Redesigning a minibinder for a TetR-like domain

The target is a TetR-like C-terminal domain-containing protein from Bacillaceae: MEWVDATKTYFEYFESNYLFFSTMLASKAAPSFRRKFLEFLIEAFKDEVDKTKNHSLNADIIVKFAANAYVGVLESWLKEGMPYPPYVMAKEMGILLERIVDAHKFYMRQGFTESPKYFIKMLPKSD

The starting design is a 75-residue minibinder: MEAKIYLFFMKYVIEILIEVDDIDLLAIFVGAPPGLSADEIIDKAIEKIENLDVDEDEKKDKEEALEKLRKLKGR

Folding the sequences together gives this model.
Amino acid sequence: MEWVDATKTYFEYFESNYLFFSTMLASKAAPSFRRKFLEFLIEAFKDEVDKTKNHSLNADIIVKFAANAYVGVLESWLKEGMPYPPYVMAKEMGILLERIVDAHKFYMRQGFTESPKYFIKMLPKSD
Amino acid sequence: MEAKIYLFFMKYVIEILIEVDDIDLLAIFVGAPPGLSADEIIDKAIEKIENLDVDEDEKKDKEEALEKLRKLKGR
């Protein structure tokens, strides 16, 4: 899985270049940066959703949800002065991203049956 | 700073400059001293990109970034 490694690399870069990114977020460029980075993440998350064979309308919603969450967490982390080191951010976000972006893959590995509205594991017979 | 990561974020800064016309952000990114004109700041960015020692898979991105920067001087 490359999500944690890629996320760690980018958060380490943000940390190393904190003055630039904090200045950018406080400037008139912040909406453009957010949009560009969001577009990048949407494309990356779309590739992962396509790999999980999720072809429903909720795939588009999942991709947008995950990308916006990623950007929001990044912005909060920078604004708060980087309260957790990059390896913690990468680990925690990697878990969240797996659950959000790879939901069908995650549930299929848990034995869930795919459904447009429900990702519920088939309950075993009690006994 | 590694050339791959620098080029990745330079690409974003260039796109922001095209859309928002915020030369000051580019100036901060490349470490330009105060008092430079917009074209002088762009020249500094071109110098930084030209001096990047990139892998084969990054050469297209490097050339594209240089072309975009040169186009911005031609405005």
């Amino acid at each position: 899985m490359e999500w944690v490694d890629a996320t760690k690399t980018y958060f380490e870069y943000f940390e190393s270049n904190y003055l630039f990114f904090s200045t950018m977020l406080a400037s008139k460029a912040a909406p453009s940066f957010r949009r560009k980075f969001l577009e990048f993440l949407i494309e990356a998350f779309k590739d992962e959703v396509d790999k999980t064979k999720n072809h429903s309308l909720n795939a588009d919603i999942i991709v947008k949800f995950a990308a916006n969450a990623y950007v929001g967490v990044l912005e909060s982390w920078l604004k708060e002065g980087m309260p957790y080191p990059p390896y913690v951010m990468a680990k925690e976000m990697g878990i969240l991203l797996e659950r959000i972006v790879d939901a069908h893959k995650f549930y299929m590995r848990q034995g869930f049956t795919e459904s447009p509205k429900y990702f519920i594991k088939m309950l075993p017979k009690s006994d | 700073m590694e050339a791959k990561i620098y080029l990745f974020f330079m690409k974003y800064v260039i796109e922001i400059l095209i859309e928002v016309d915020d030369i000051d952000l580019l100036a901060i990114f490349v470490g330009a001293p105060p008092g430079l004109s917009a074209d002088e700041i762009i020249d500094k960015a071109i110098e930084k990109i030209e001096n990047l020692d990139v892998d084969e898979d990054e050469k297209k991105d490097k050339e594209e970034a240089l072309e975009k920067l040169r186009k911005l001087k031609g405005r």

The site is largely helical. It includes the target's aromatic residues Tyr10, Tyr13, Phe14, Phe20, Phe21, Phe33, Phe37 and Phe40, alongside Leu19, Thr23, Met24, Ala29 and the more polar Ser32, Arg35 and Lys36.

Every structure and effect here comes from computation, and none has been measured. Each step modifies the best design so far and is compared with it, beginning with the starting design, which the model cannot place on the target with confidence.

Does Val13Leu/Asp22Lys improve the modelled fit with the target? Prediction: no, binding is about the same. Leu13, in the binder's first helix, rests against the target's Phe20, Phe21 and Phe33, while Lys22, in a loop, grazes the target's Ser27. These contacts bring no clear advantage, so the starting design stays.

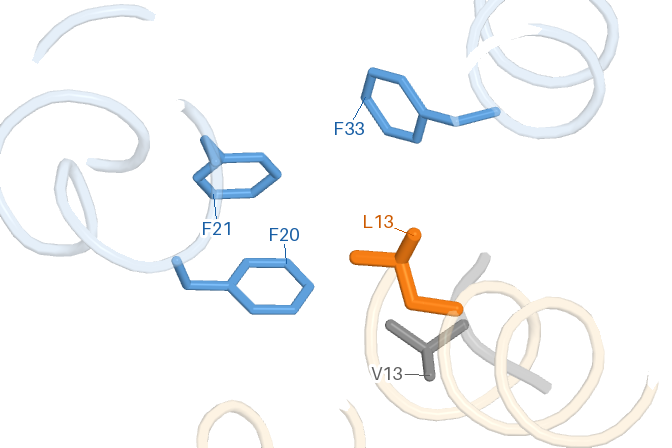
Val13Leu near the target's Phe20, Phe21 and Phe33, with the old side chain in gray, the new one in orange and target residues in blue. Only one of the repeated predictions is pictured each time, with dashes for its possible hydrogen bonds; the text counts only contacts that most of the models share.

Does the Tyr12Ile/Val20Asn variant lose or gain predicted affinity? Prediction: it gains a great deal. The binder now has a defined placement, with two new first-helix residues: Ile12 lies against the target's Phe33 and Lys36, and Asn20 brushes its Lys28, Ala29 and Ser32. A compact hydrophobe may suit the first spot and a polar amide the second, but their contributions cannot be separated. Both are carried forward.

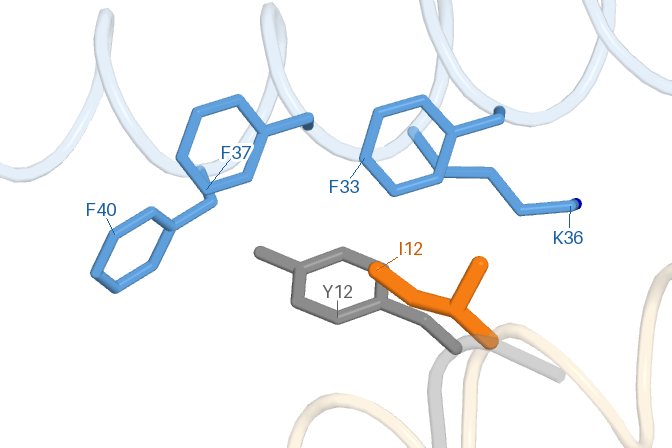
Tyr12Ile with the target's Phe33, Lys36, Phe37 and Phe40.

Is Ile16Leu a gain or a loss for modelled binding? Prediction: seemingly a gain. In the first helix, Ile16 touches the target's Ala29 and Phe33, and leucine extends this to Ser32 and Lys36. On the binder's second helix, Leu25 picks up the target's Thr23 and Ile28 its Leu19. Leucine branches farther from the backbone and favors helices, which may help both helices settle. It is kept.

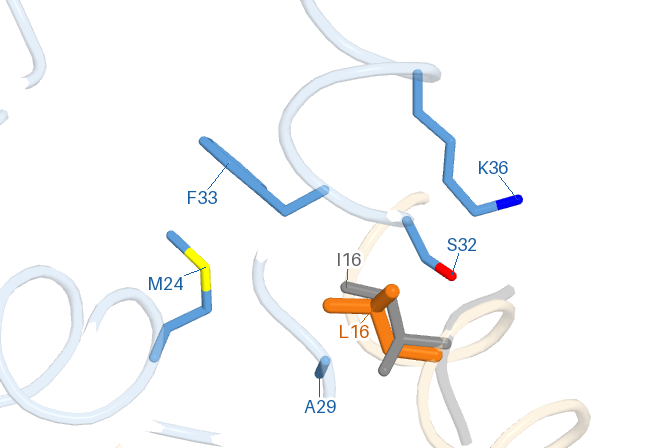
Ile16Leu among the target's Met24, Ala29, Ser32, Phe33 and Lys36.

Is the Asn20Ser variant expected to bind more tightly or more loosely? Prediction: more loosely. The binder's Asn20 only skims the target's Lys28, Ala29 and Ser32, but the shorter serine makes no lasting contact at all. The binder's Ile5 and Phe9 also lose the target's Tyr10, and Glu15 loses its salt bridge to the target's Lys36. A light touch here may help position the whole helix, so Asn20 stays.

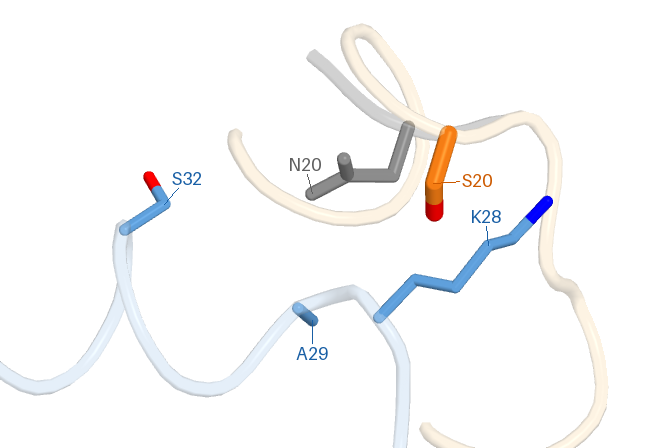
Asn20Ser beside the target's Lys28, Ala29 and Ser32.

Would Phe9Asn make the modelled binder worse or better? Prediction: much worse. Phe9, on the first helix, nestles among the target's Tyr10, Tyr13, Phe14, Phe21, Phe33 and Phe37. With asparagine, the binder can no longer be placed reliably. A small polar amide probably cannot fill this aromatic pocket, and the replacement is dropped.

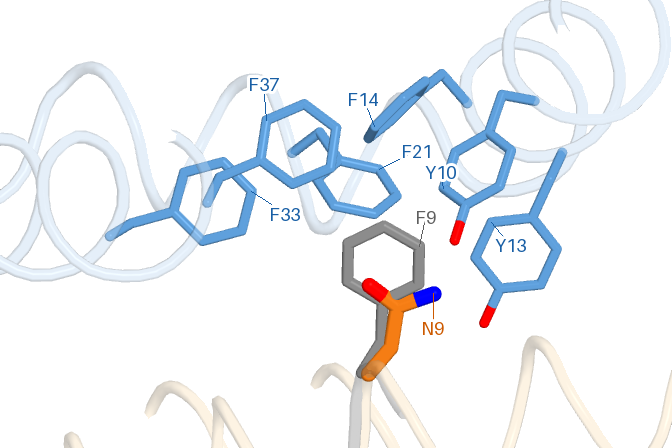
Phe9Asn with the target's Tyr10, Tyr13, Phe14, Phe21, Phe33 and Phe37.

Does Val13Ala improve complementarity in the model? Prediction: yes, binding improves. Both side chains touch the target's Phe20 from the first helix, and the binder's Met1 actually loses the target's Thr9, so the contacts do not explain the gain. Alanine's strong preference for helices might contribute. Ala13 joins the best design so far.

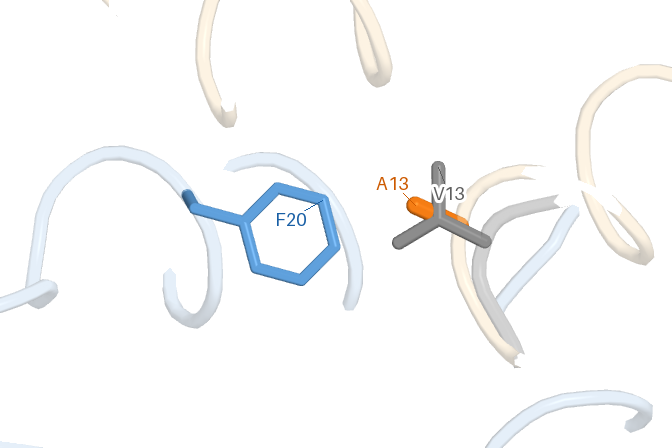
Val13Ala next to the target's Phe20.

Does Ile5Val lose or gain computed affinity? Prediction: it loses affinity. Near the start of the first helix, Ile5 spans the target's Tyr10 and Tyr13, whereas valine reaches only Tyr13. Isoleucine's extra carbon appears to be needed to cover both rings, and Ile5 remains.

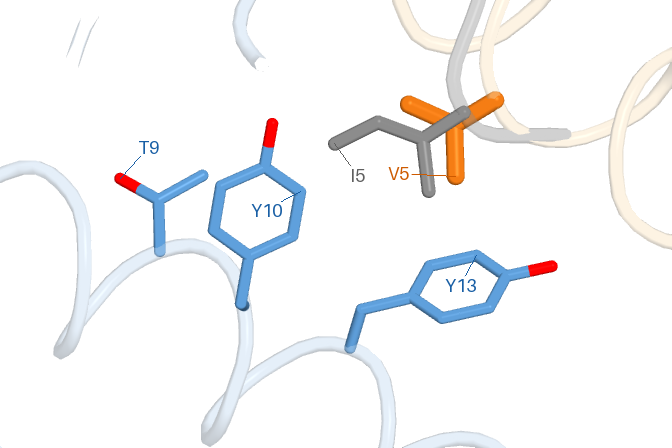
Ile5Val with the target's Thr9, Tyr10 and Tyr13.

Does Phe9Asp count as a gain or a loss in the model? Prediction: a large loss. The binder gives up the ring that sits in the target's aromatic pocket, and again no trustworthy placement emerges. Aspartate leaves the space underfilled and would bury a negative charge there, both likely penalties. Phe9 is retained.

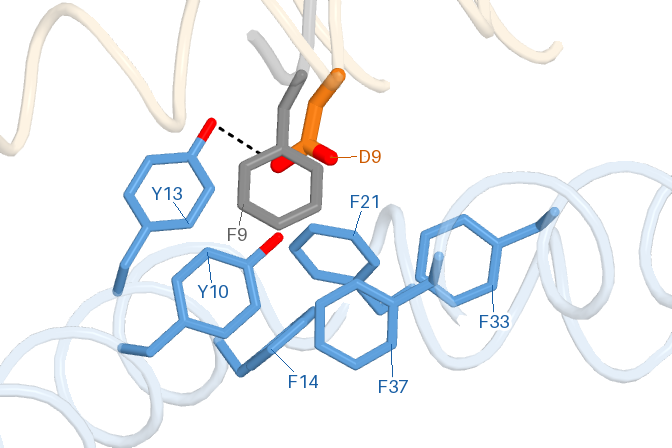
Phe9Asp and the target's Tyr10, Tyr13, Phe14, Phe21, Phe33 and Phe37.

Is the Phe8Ser variant predicted to hold the target more tightly or more loosely? Prediction: more loosely. The first helix's Phe8 leans on the target's Phe37 and Phe40, while serine finds no consistent partner. A small hydroxyl side chain presumably leaves those rings uncovered, so the design keeps Phe8.

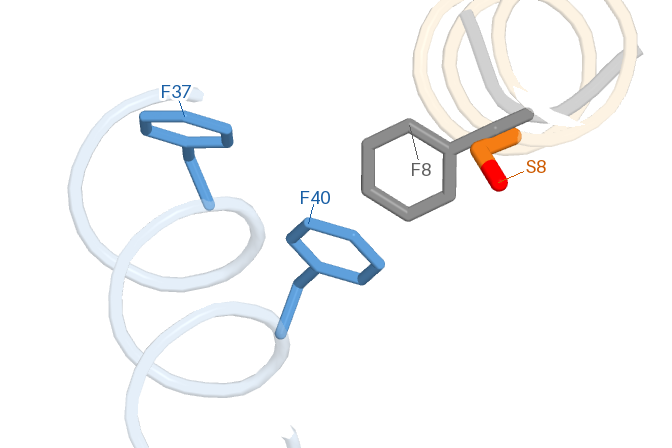
Phe8Ser near the target's Phe37 and Phe40.

Would Asn20Pro make predicted binding worse or better? Prediction: far worse. At this stage the binder's Asn20 rests on the target's Ala29, and proline loses that contact. The neighboring Glu19 also loses its hydrogen bond to the target's Ser32 and its salt bridge to Lys36. Proline has no backbone hydrogen to donate and may distort this end of the first helix. It is discarded.

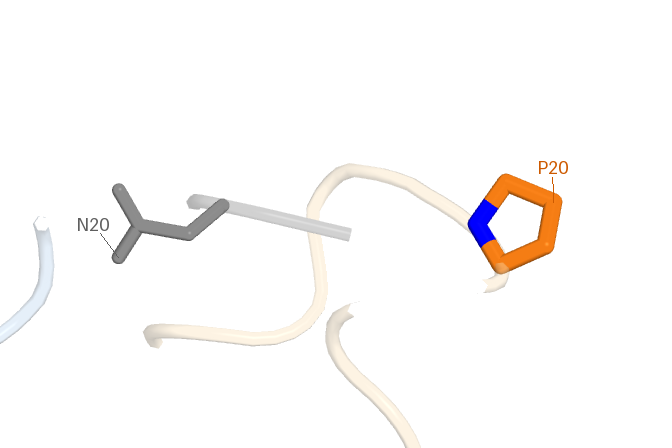
Asn20Pro, with the old binder laid onto the new pose and no target residue close enough to draw.

Does Tyr6Arg improve the computed fit? Prediction: no, binding worsens. Tyrosine and arginine at this first-helix position both make only glancing contact with the target's Tyr13, so the contacts offer no explanation. Tyr6 stays in place.

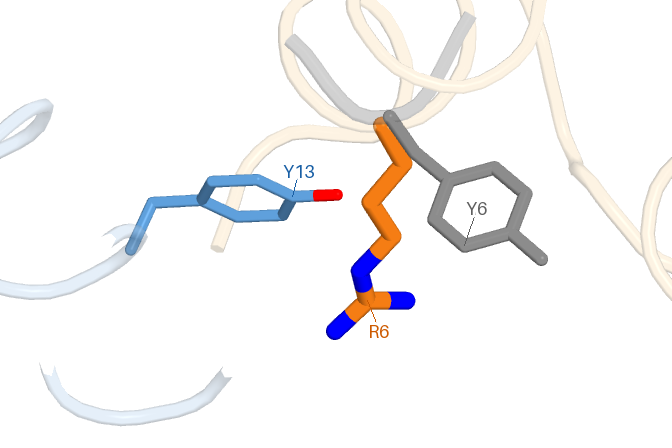
Tyr6Arg beside the target's Tyr13.

Does the Leu16Pro variant lose or gain modelled affinity? Prediction: it loses a great deal. The binder's Leu16 now lies on the target's Ala29, Ser32 and Phe33, whereas proline meets Ser32 and Lys36. The binder's Met1, Phe8 and Ile12 gain contacts, but its Ala13 leaves the target's Phe20, and its Glu19 loses links to the target's Ser32 and Arg35. This reshuffling suggests that proline bends or shifts the first helix. Leu16 is kept.

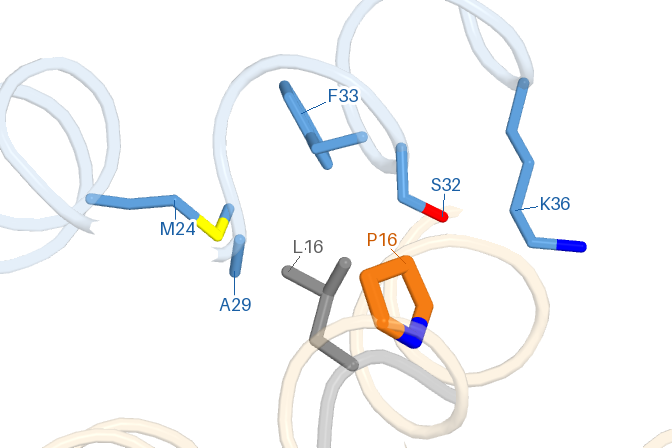
Leu16Pro among the target's Met24, Ala29, Ser32, Phe33 and Lys36.

Is Ile28Phe a gain or a loss for predicted binding? Prediction: seemingly a heavy loss. From the second helix, Ile28 fits against the target's Leu19, Phe20 and Thr23. With phenylalanine, the model no longer settles on a convincing complex. The rigid ring may be too bulky for this spot, and the replacement goes no further.

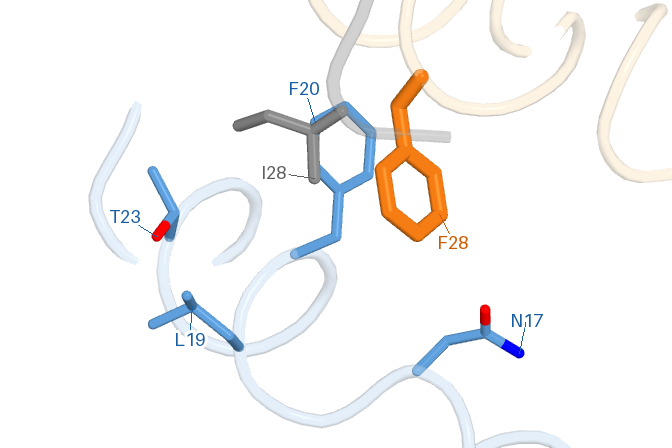
Ile28Phe with the target's Asn17, Leu19, Phe20 and Thr23.

Is the Leu26Phe variant expected to bind more tightly or more loosely? Prediction: more tightly. Neither side chain at this second-helix position keeps contact with the target, and the binder's Ala13 loses the target's Phe20. The contacts leave the gain unexplained, though the ring might improve the binder's own packing. Phe26 is carried forward.

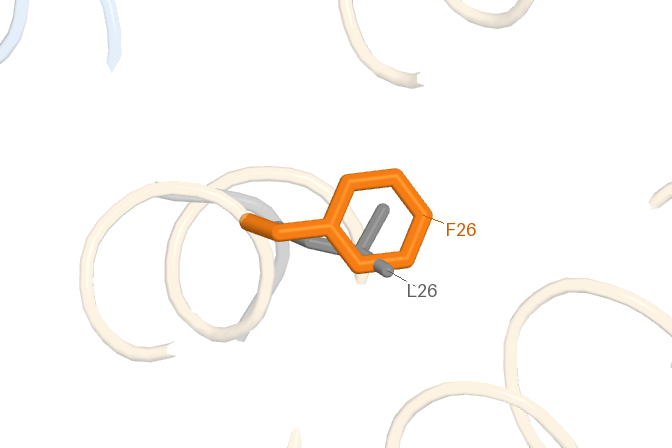
Leu26Phe, with no target residue close enough to draw.

Would Phe9Tyr leave the modelled binder worse or better? Prediction: worse. Tyrosine at the binder's position 9 still meets the target's Tyr10, Tyr13, Phe14, Phe21 and Phe37, but loses Phe33. Keeping the ring seems to soften the damage seen with asparagine and aspartate, yet even an added hydroxyl appears to fit poorly. Phe9 remains.

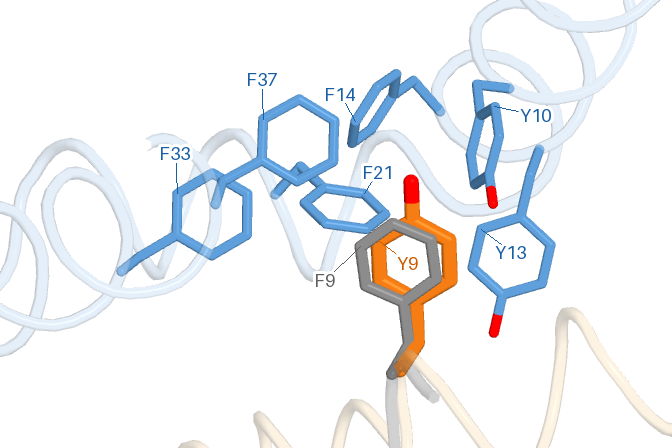
Phe9Tyr amid the target's Tyr10, Tyr13, Phe14, Phe21, Phe33 and Phe37.

Does Leu25Tyr improve predicted complementarity? Prediction: no, binding worsens sharply. On the second helix, Leu25 sits against the target's Phe20, Thr23 and Met24. Tyrosine trades Thr23 for Ala29, and the binder's Leu16 gains the target's Met24. The longer, partly polar side chain may alter how the helices are seated, so Leu25 stays.

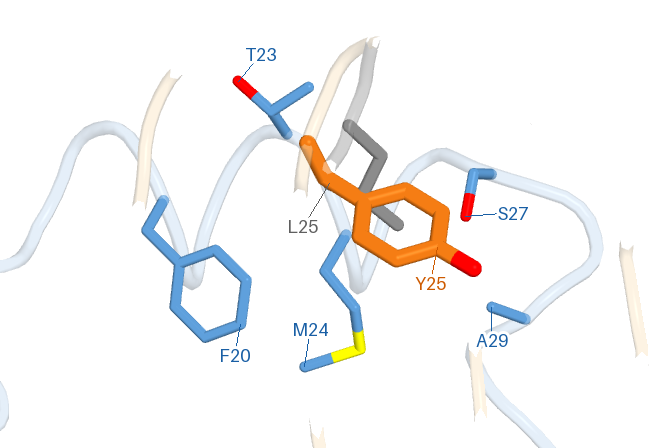
Leu25Tyr with the target's Phe20, Thr23, Met24, Ser27 and Ala29.

Does Glu19Asn lose or gain computed affinity? Prediction: it loses affinity. Late in the first helix, Glu19 forms a hydrogen bond with the target's Ser32 and a salt bridge with its Lys36. Asparagine, shorter and uncharged, merely brushes Ser32. Reach and negative charge both plausibly matter, and Glu19 is retained.

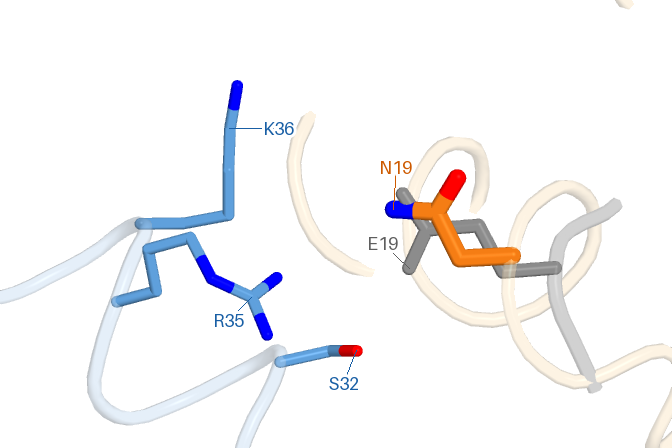
Glu19Asn near the target's Ser32, Arg35 and Lys36.

The best design overall carries Tyr12Ile/Val13Ala/Ile16Leu/Val20Asn/Leu26Phe. It has a confidently modelled interface and is predicted to bind far better than the starting design.

Its sequence is: MEAKIYLFFMKIAIELLIENDDIDLFAIFVGAPPGLSADEIIDKAIEKIENLDVDEDEKKDKEEALEKLRKLKGR

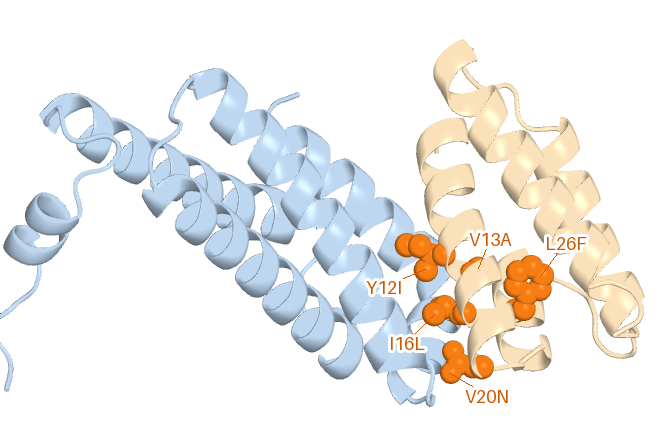
The final complex, with the target in pale blue, the binder in pale orange and side chains that differ from the start as orange spheres.

For this target, the predictions favor a hydrophobic face built around the binder's Phe9, which fills the aromatic pocket. Along the same helix, Ile5 covers the target's Tyr10 and Tyr13, Phe8 its Phe37 and Phe40, Ile12 its Phe33 and Lys36, and Leu16 its Ala29, Ser32 and Phe33. On the second helix, they favor aliphatic side chains at 25 and 28, against the target's patch around Phe20 and Thr23. The binder's Phe29 also touches that Phe20, though no step tests it.

At the polar edge, the favored design has Glu15 and Glu19 pairing with the target's Lys36, Glu19 also bonding to its Ser32, and Asn20 resting on its Ala29. The binder's Ala13, Phe26 and Tyr6 are preferred for reasons the contacts do not reveal.

On the binder, the predictions argue against polar groups at 9, smaller side chains at 5, 8 and 20, aromatic rings at 25 and 28, proline at 16 and 20, and a short neutral residue at 19.